Biochemist: The target is a winged helix DNA-binding domain-containing protein from Novosphingobium sp. B1, possibly just one domain of it. The site is mostly helical, with a short loop.

Target sequence: MFGVELSSEHCWDVIVTLYLSKCSQTRMSITDVSYATGISAATVIRWLNVLSANEMLVRTADPLDGRRTWISLTNEAWKKVEVFFARQKAKSYTDTNKVSEAA

Starting binder, a 90-residue minibinder: SPKFIKRILKKLIRFIRFVKRKNKNSSDDNSEDAVPNLVAVFAKFADAFGASSDFFSAFFSVFPKSSPSNSGKDALDALERFLEKILDSL

Folding the sequences together gives this model.
């Protein structure tokens, strides 16, 4: 996860958008991701394919419209984003709470 | 860092605008459920990047508890404006 997405701002934008989608229970198509990120649909599709190859993406066909596919993060990818944010918080606490070692 | 939280705030604001546009073209029921979840996401971001408890207090003090007359449309607009003010202050 972090090796590819950390080196690309577009990939990270797509991941964060899908993270927000999952947290807010808002379904997103490829067109929705393009609109929400401001990234072209062609570029979004390329990053979605990269995410899919890394087992970070779930695609679900819309039963009401066979041409539309809903896009979401896998549970594992969602958890990795949660771990990333938790790691930033723990890093901040560690810098603040070094007093206990002096005693 | 401040630069990273600015980028996350910008993405959250863009996502809220997307939800508002989607709600114009479909049912309003989804917008009401999204607001509490998006507030919780912002709180996670602020906490994760070391934002002070003053930001938490200011954020939650601007968002009144649910009101029967103020459905998701007004709440999404209020959240968007609040986040824009935070972004401008950074």

How do they meet?

Structural biologist: All structures and binding outcomes here are computed, with nothing measured experimentally. Binder helix 1 runs from target W12 past L20 to Y35, while helix 2 meets target C23, Y19, F85 and K89. Each trial is compared with the incumbent, the best design so far.

Biochemist: What does F18W do in helix 1?

Structural biologist: Predicted binding is improved, and this becomes the incumbent. Both rings lie against target T26, M28, D32, Y35 and A36. The larger indole probably covers that patch more fully, although binder K22 loses its hydrogen bond to the backbone of target R27.

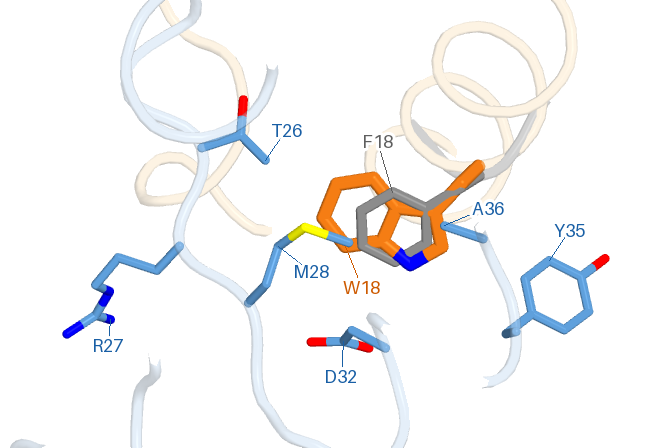
F18W beside target T26, M28 and Y35, with the old side chain gray, the new one orange and target residues blue. Throughout, dashed lines are the polar contacts of just the one model drawn; the text goes by what most predictions agree on, which may be fewer bonds.

Biochemist: And N37E, in helix 2?

Structural biologist: The modelled interaction gets weaker. Glutamate still touches target C23 and S24 but lacks asparagine's hydrogen bond to the C23 backbone. Losing the amide donor may cost something in this setting.

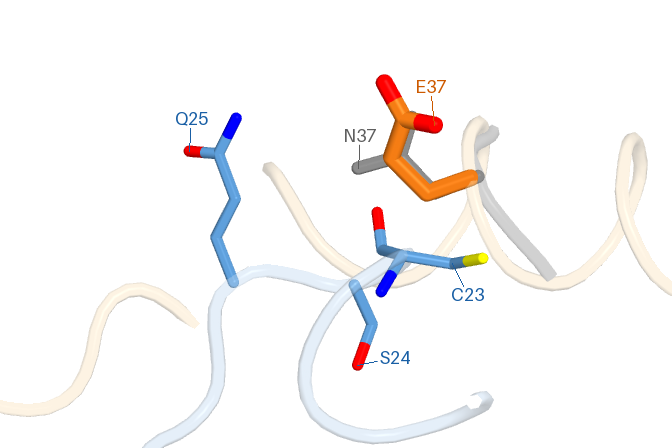
N37E with target C23, S24 and Q25.

Biochemist: F45Y adds a hydroxyl in the same helix. What happens?

Structural biologist: It is predicted to destabilize the complex. Phenylalanine contacts target Y19 and F85, whereas tyrosine keeps only F85. A polar tip seems ill suited to this aromatic patch.

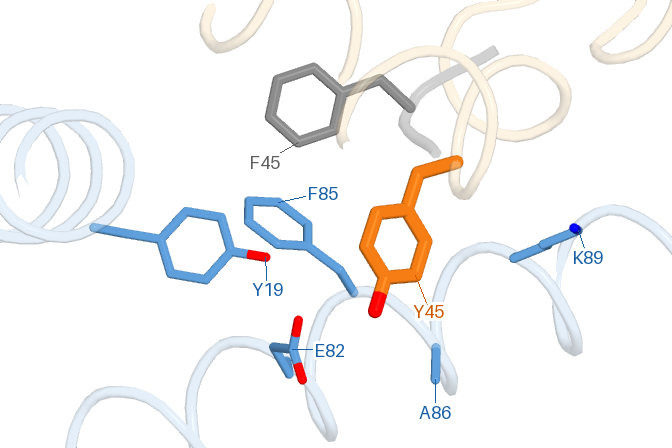
F45Y with target Y19, E82 and F85.

Biochemist: What about N30A, also in helix 2?

Structural biologist: Predicted affinity decreases. The asparagine has no persistent target contact, and alanine only grazes target S24 and Q25, so the contacts don't explain the loss.

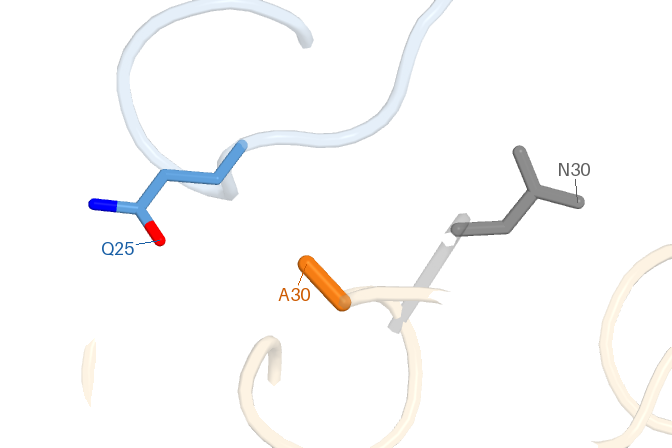
N30A near target Q25, with the old binder laid onto the new pose.

Biochemist: Does the nearby charge reversal D33R matter?

Structural biologist: It is predicted to be advantageous and joins F18W in the incumbent. Neither side chain holds a contact with the target. Longer-range electrostatics or an effect on the binder's own helix could be responsible.

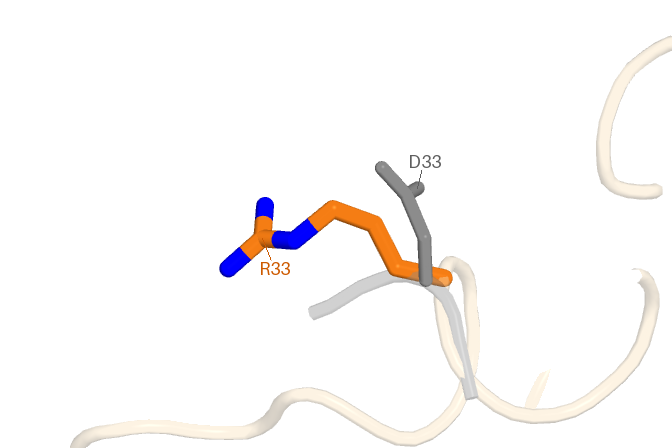
D33R, with no target residue close enough to be drawn.

Biochemist: How does A48L fare, further along helix 2?

Structural biologist: Predicted binding is reduced. Alanine sits against target F85, with a backbone hydrogen bond to target K89. Leucine only touches K89, and binder F45 loses target Y19. The extra bulk may prevent a close approach.

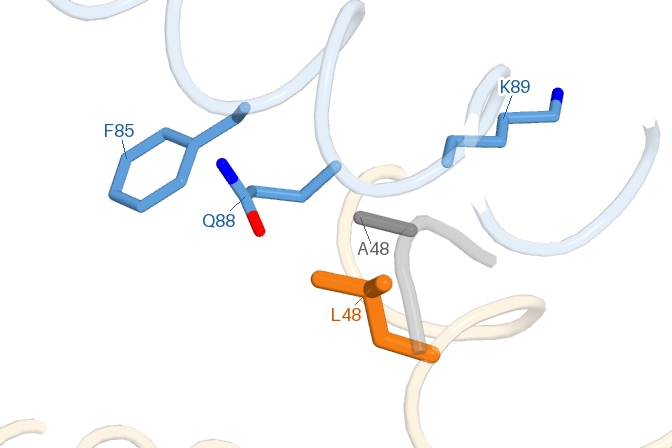
A48L with target F85, Q88 and K89.

Biochemist: What about L12V/V41I, one swap in each helix?

Structural biologist: The pair is predicted to be severely damaging. Binder position 12 still touches target L20, and position 41 adds target Y19 to C23. However, binder R14 loses its hydrogen bond to the target Y35 backbone. The helices may sit differently, but neither swap can be singled out.

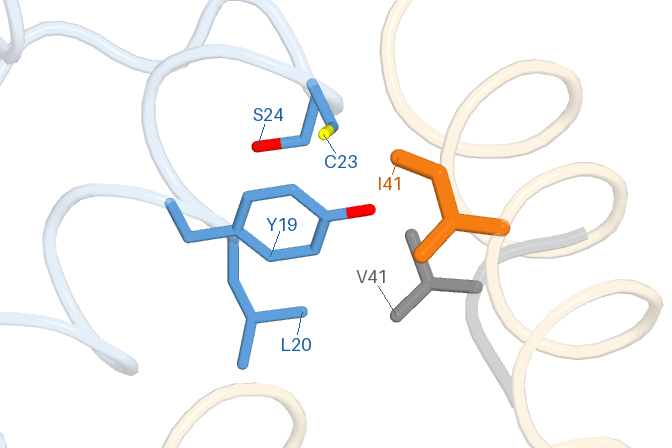
V41I with target Y19, L20 and C23.

Biochemist: And V41T alone?

Structural biologist: The modelled interaction weakens. Threonine has nearly valine's shape and keeps the contact with target C23, so I infer that this spot prefers a methyl to a hydroxyl.

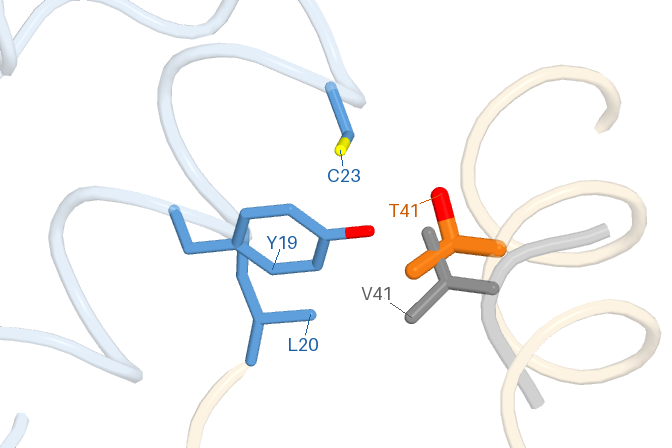
V41T with target Y19, L20 and C23.

Biochemist: What comes of L12F/F45R?

Structural biologist: Together they are predicted to destabilize the complex. Binder F12 extends beyond target L20 to V16 and F85. Binder R45 keeps target F85 and forms a salt bridge with E82, but gives up Y19 and L20. Binder R14 also loses hydrogen bonds to the target backbone. The gains apparently don't cover the losses.

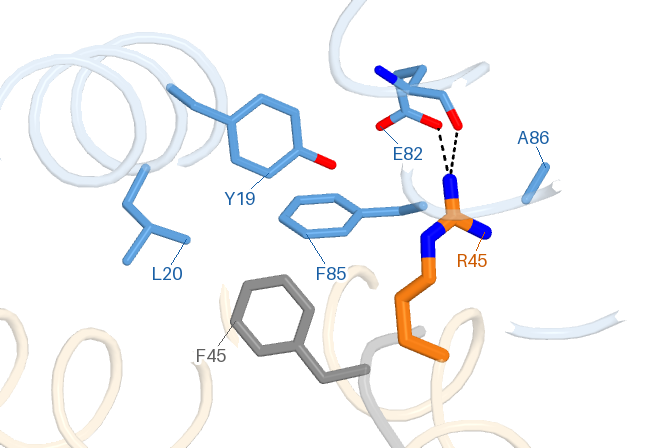
F45R with target Y19, L20, E82 and F85.

Biochemist: How about K11Y/W18I, both in helix 1?

Structural biologist: Predicted affinity decreases sharply. Tyrosine replaces lysine's salt bridge to target D13 with a hydrogen bond. Isoleucine reaches target M28, Y35 and A36 but loses tryptophan's contacts with T26 and D32. Either the missing charge or the missing ring could contribute.

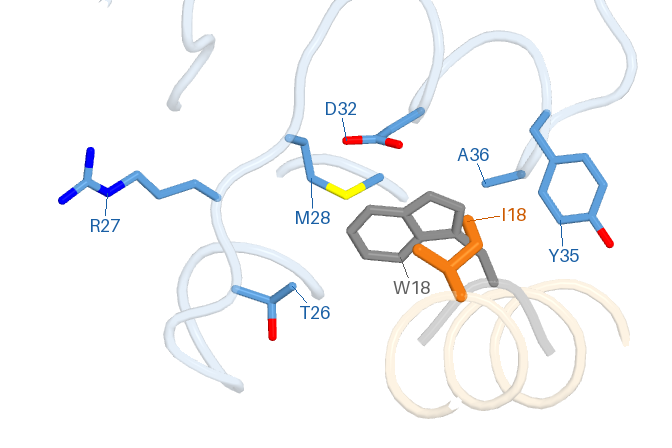
W18I with target T26, M28, D32 and Y35.

Biochemist: D47E lengthens an acid in helix 2. What follows?

Structural biologist: Predicted binding is reduced. Both acids touch target K89, but only aspartate forms the salt bridge. The extra methylene probably misplaces the carboxylate.

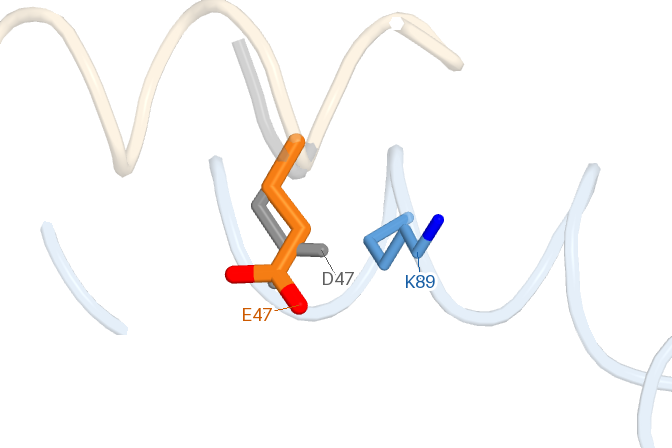
D47E with target K89.

Biochemist: What does F15I/G50S do?

Structural biologist: It is predicted to be very damaging, and the binder's placement becomes too uncertain to read new contacts. Binder F15, in helix 1, rests on target L20, S21 and M28, while G50 lies in a loop with no lasting target contact. Losing the ring is plausibly the cause, but glycine's flexibility could matter too.

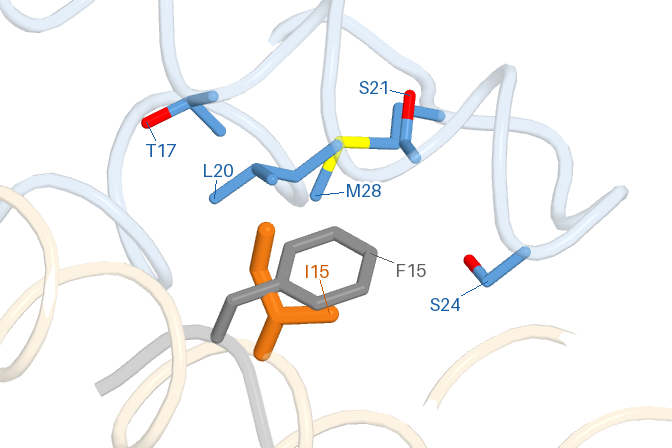
F15I with target L20, S21 and M28.

Biochemist: And I8L/F49L, in helices 1 and 2?

Structural biologist: These swaps are predicted to be tolerated, with about the same result, so the incumbent stays. Binder position 8 keeps target F85 but loses W12, and position 49 lets go of F85. Those lost contacts appear dispensable.

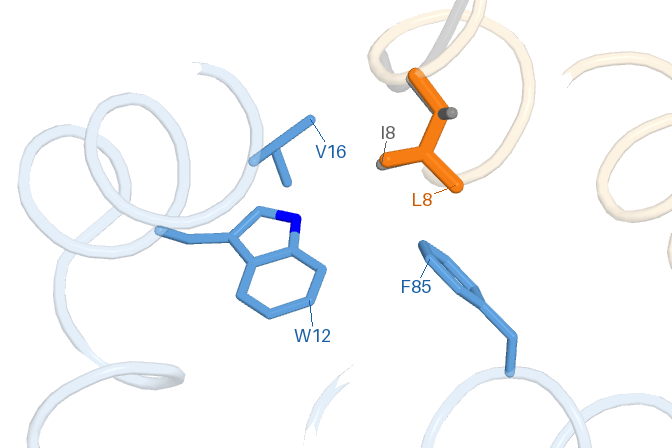
I8L with target W12, V16 and F85.

Biochemist: What about F4L/K44L, again one in each helix?

Structural biologist: Predicted binding is essentially unchanged, and the pair isn't kept. Of target W12, F84 and F85, binder L4 retains only F84. Binder L44 merely brushes target Y19 and E82, without lysine's salt bridge to E82. Both positions may be forgiving, unless their effects cancel.

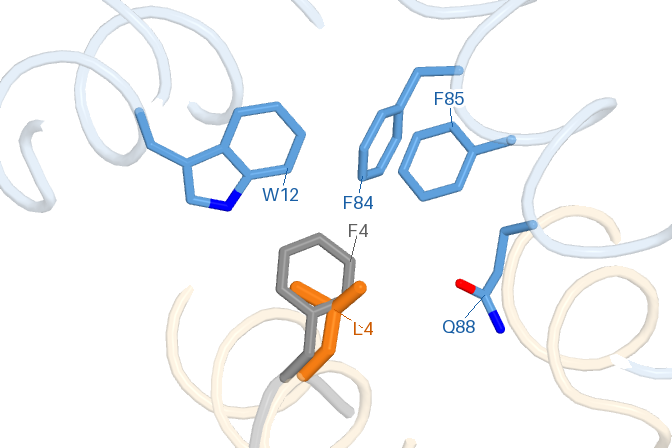
F4L with target W12, F84 and F85.

Biochemist: How does K11R/K22Y turn out in helix 1?

Structural biologist: The modelled interaction gets weaker. Arginine preserves the salt bridge to target D13 and adds contact with W12. Tyrosine only skims target T26 and R27, losing lysine's hydrogen bond to the R27 backbone, and binder N37 loses target C23. Disturbance around the target loop may be responsible, though neither swap is isolated.

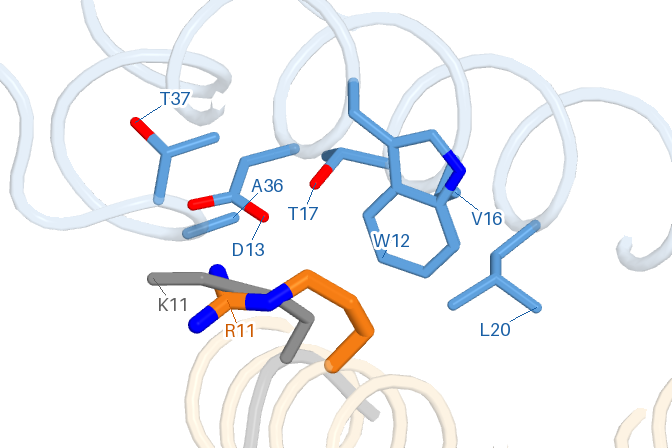
K11R with target W12, D13 and V16.

Biochemist: And F45N?

Structural biologist: Predicted affinity decreases steeply. Asparagine keeps target F85 but loses Y19 and L20. Like tyrosine and arginine here, it is more polar than phenylalanine and misses Y19, suggesting that the patch needs a broad, nonpolar ring.

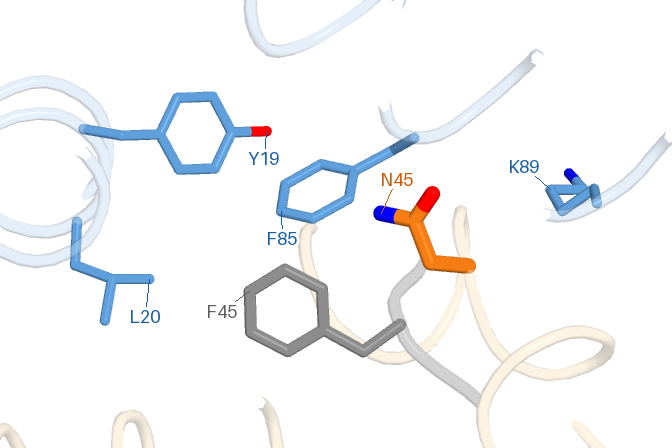
F45N with target Y19, L20 and F85.

Biochemist: What happens with R7E/N37E?

Structural biologist: The pair is predicted to stabilize the complex, and both swaps enter the incumbent. In helix 1, binder R7 touches target E9 and W12 and forms a salt bridge with D13. Glutamate gives all that up, but binder R14 now pairs with D13, and binder N30 hydrogen-bonds to target T26. Binder E37 again touches target C23 and S24 without the hydrogen bond.

Biochemist: How does that square with N37E alone?

Structural biologist: Its earlier loss points toward R7E, perhaps by freeing target D13 for binder R14. But R7E is never tried alone, and D33R is now present, so the credit belongs to the combination.

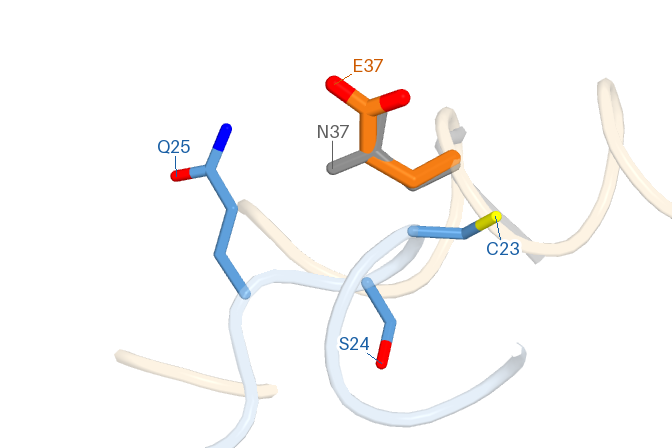
N37E with target C23, S24 and Q25.

Biochemist: What about F15Y/L38R, in helices 1 and 2?

Structural biologist: Predicted binding is greatly reduced. Tyrosine keeps target L20, S21 and M28 and adds T17, while arginine touches target S24 as leucine does. The binder N30 hydrogen bond disappears, and binder E37 loses target C23. Burying a hydroxyl or a charge could be costly, but the effects can't be separated.

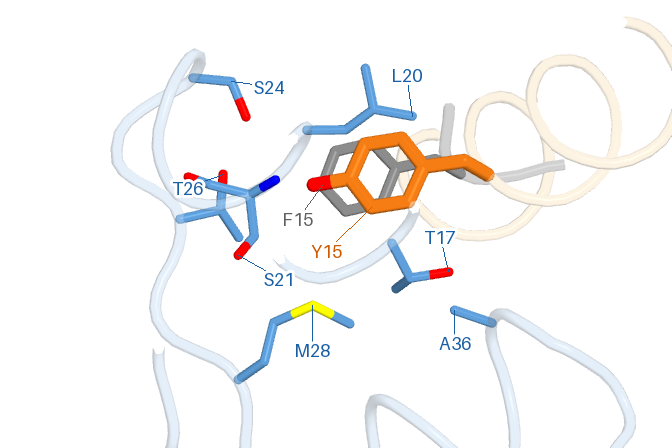
F15Y with target T17, L20, S21 and M28.

Biochemist: And E7R/R14K?

Structural biologist: This is predicted to be damaging. The restored binder R7 only grazes target E9, W12 and D13. Binder K14 makes faint contact with target A36 and T37, losing arginine's D13 salt bridge and A36 backbone hydrogen bond. Lysine probably cannot span those partners as a guanidinium can, though E7R may contribute.

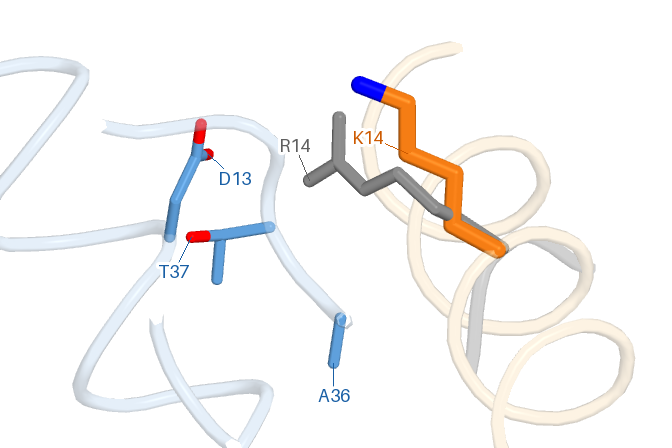
R14K with target D13, A36 and T37.

Biochemist: Which design is best overall?

Structural biologist: The one carrying R7E/F18W/D33R/N37E. Its predicted binding is greatly improved over the start, and its interface is modelled with confidence.

Final sequence: SPKFIKEILKKLIRFIRWVKRKNKNSSDDNSERAVPELVAVFAKFADAFGASSDFFSAFFSVFPKSSPSNSGKDALDALERFLEKILDSL

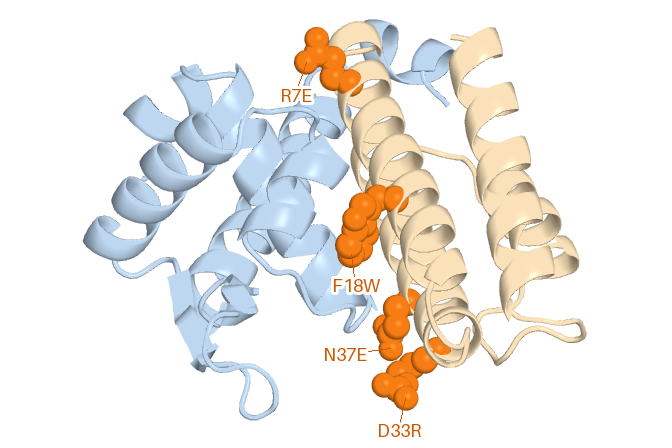
The final complex, with the target pale blue, the binder pale orange and side chains that differ from the start as orange spheres.

Biochemist: So what does this target want from a binder?

Structural biologist: The predictions favor a nonpolar center with well-placed charges around it. The clearest evidence is for binder W18 over target T26, M28 and Y35, and binder F45 against target Y19 and F85. They also favor nonpolar V41 at target C23, small A48, and the short acid D47 opposite target K89.

Paired swaps suggest keeping binder L12 and F15 on target L20, and positive K11 and R14 by target D13. R33 and the E7/E37 combination help for less certain reasons, while binder positions 4, 8, 44 and 49 appear to accept leucine. The predictions argue against polar groups at binder positions 41 and 45, bulk at 48 and a longer acid at 47, and more tentatively against giving up the rings at 15 and 18.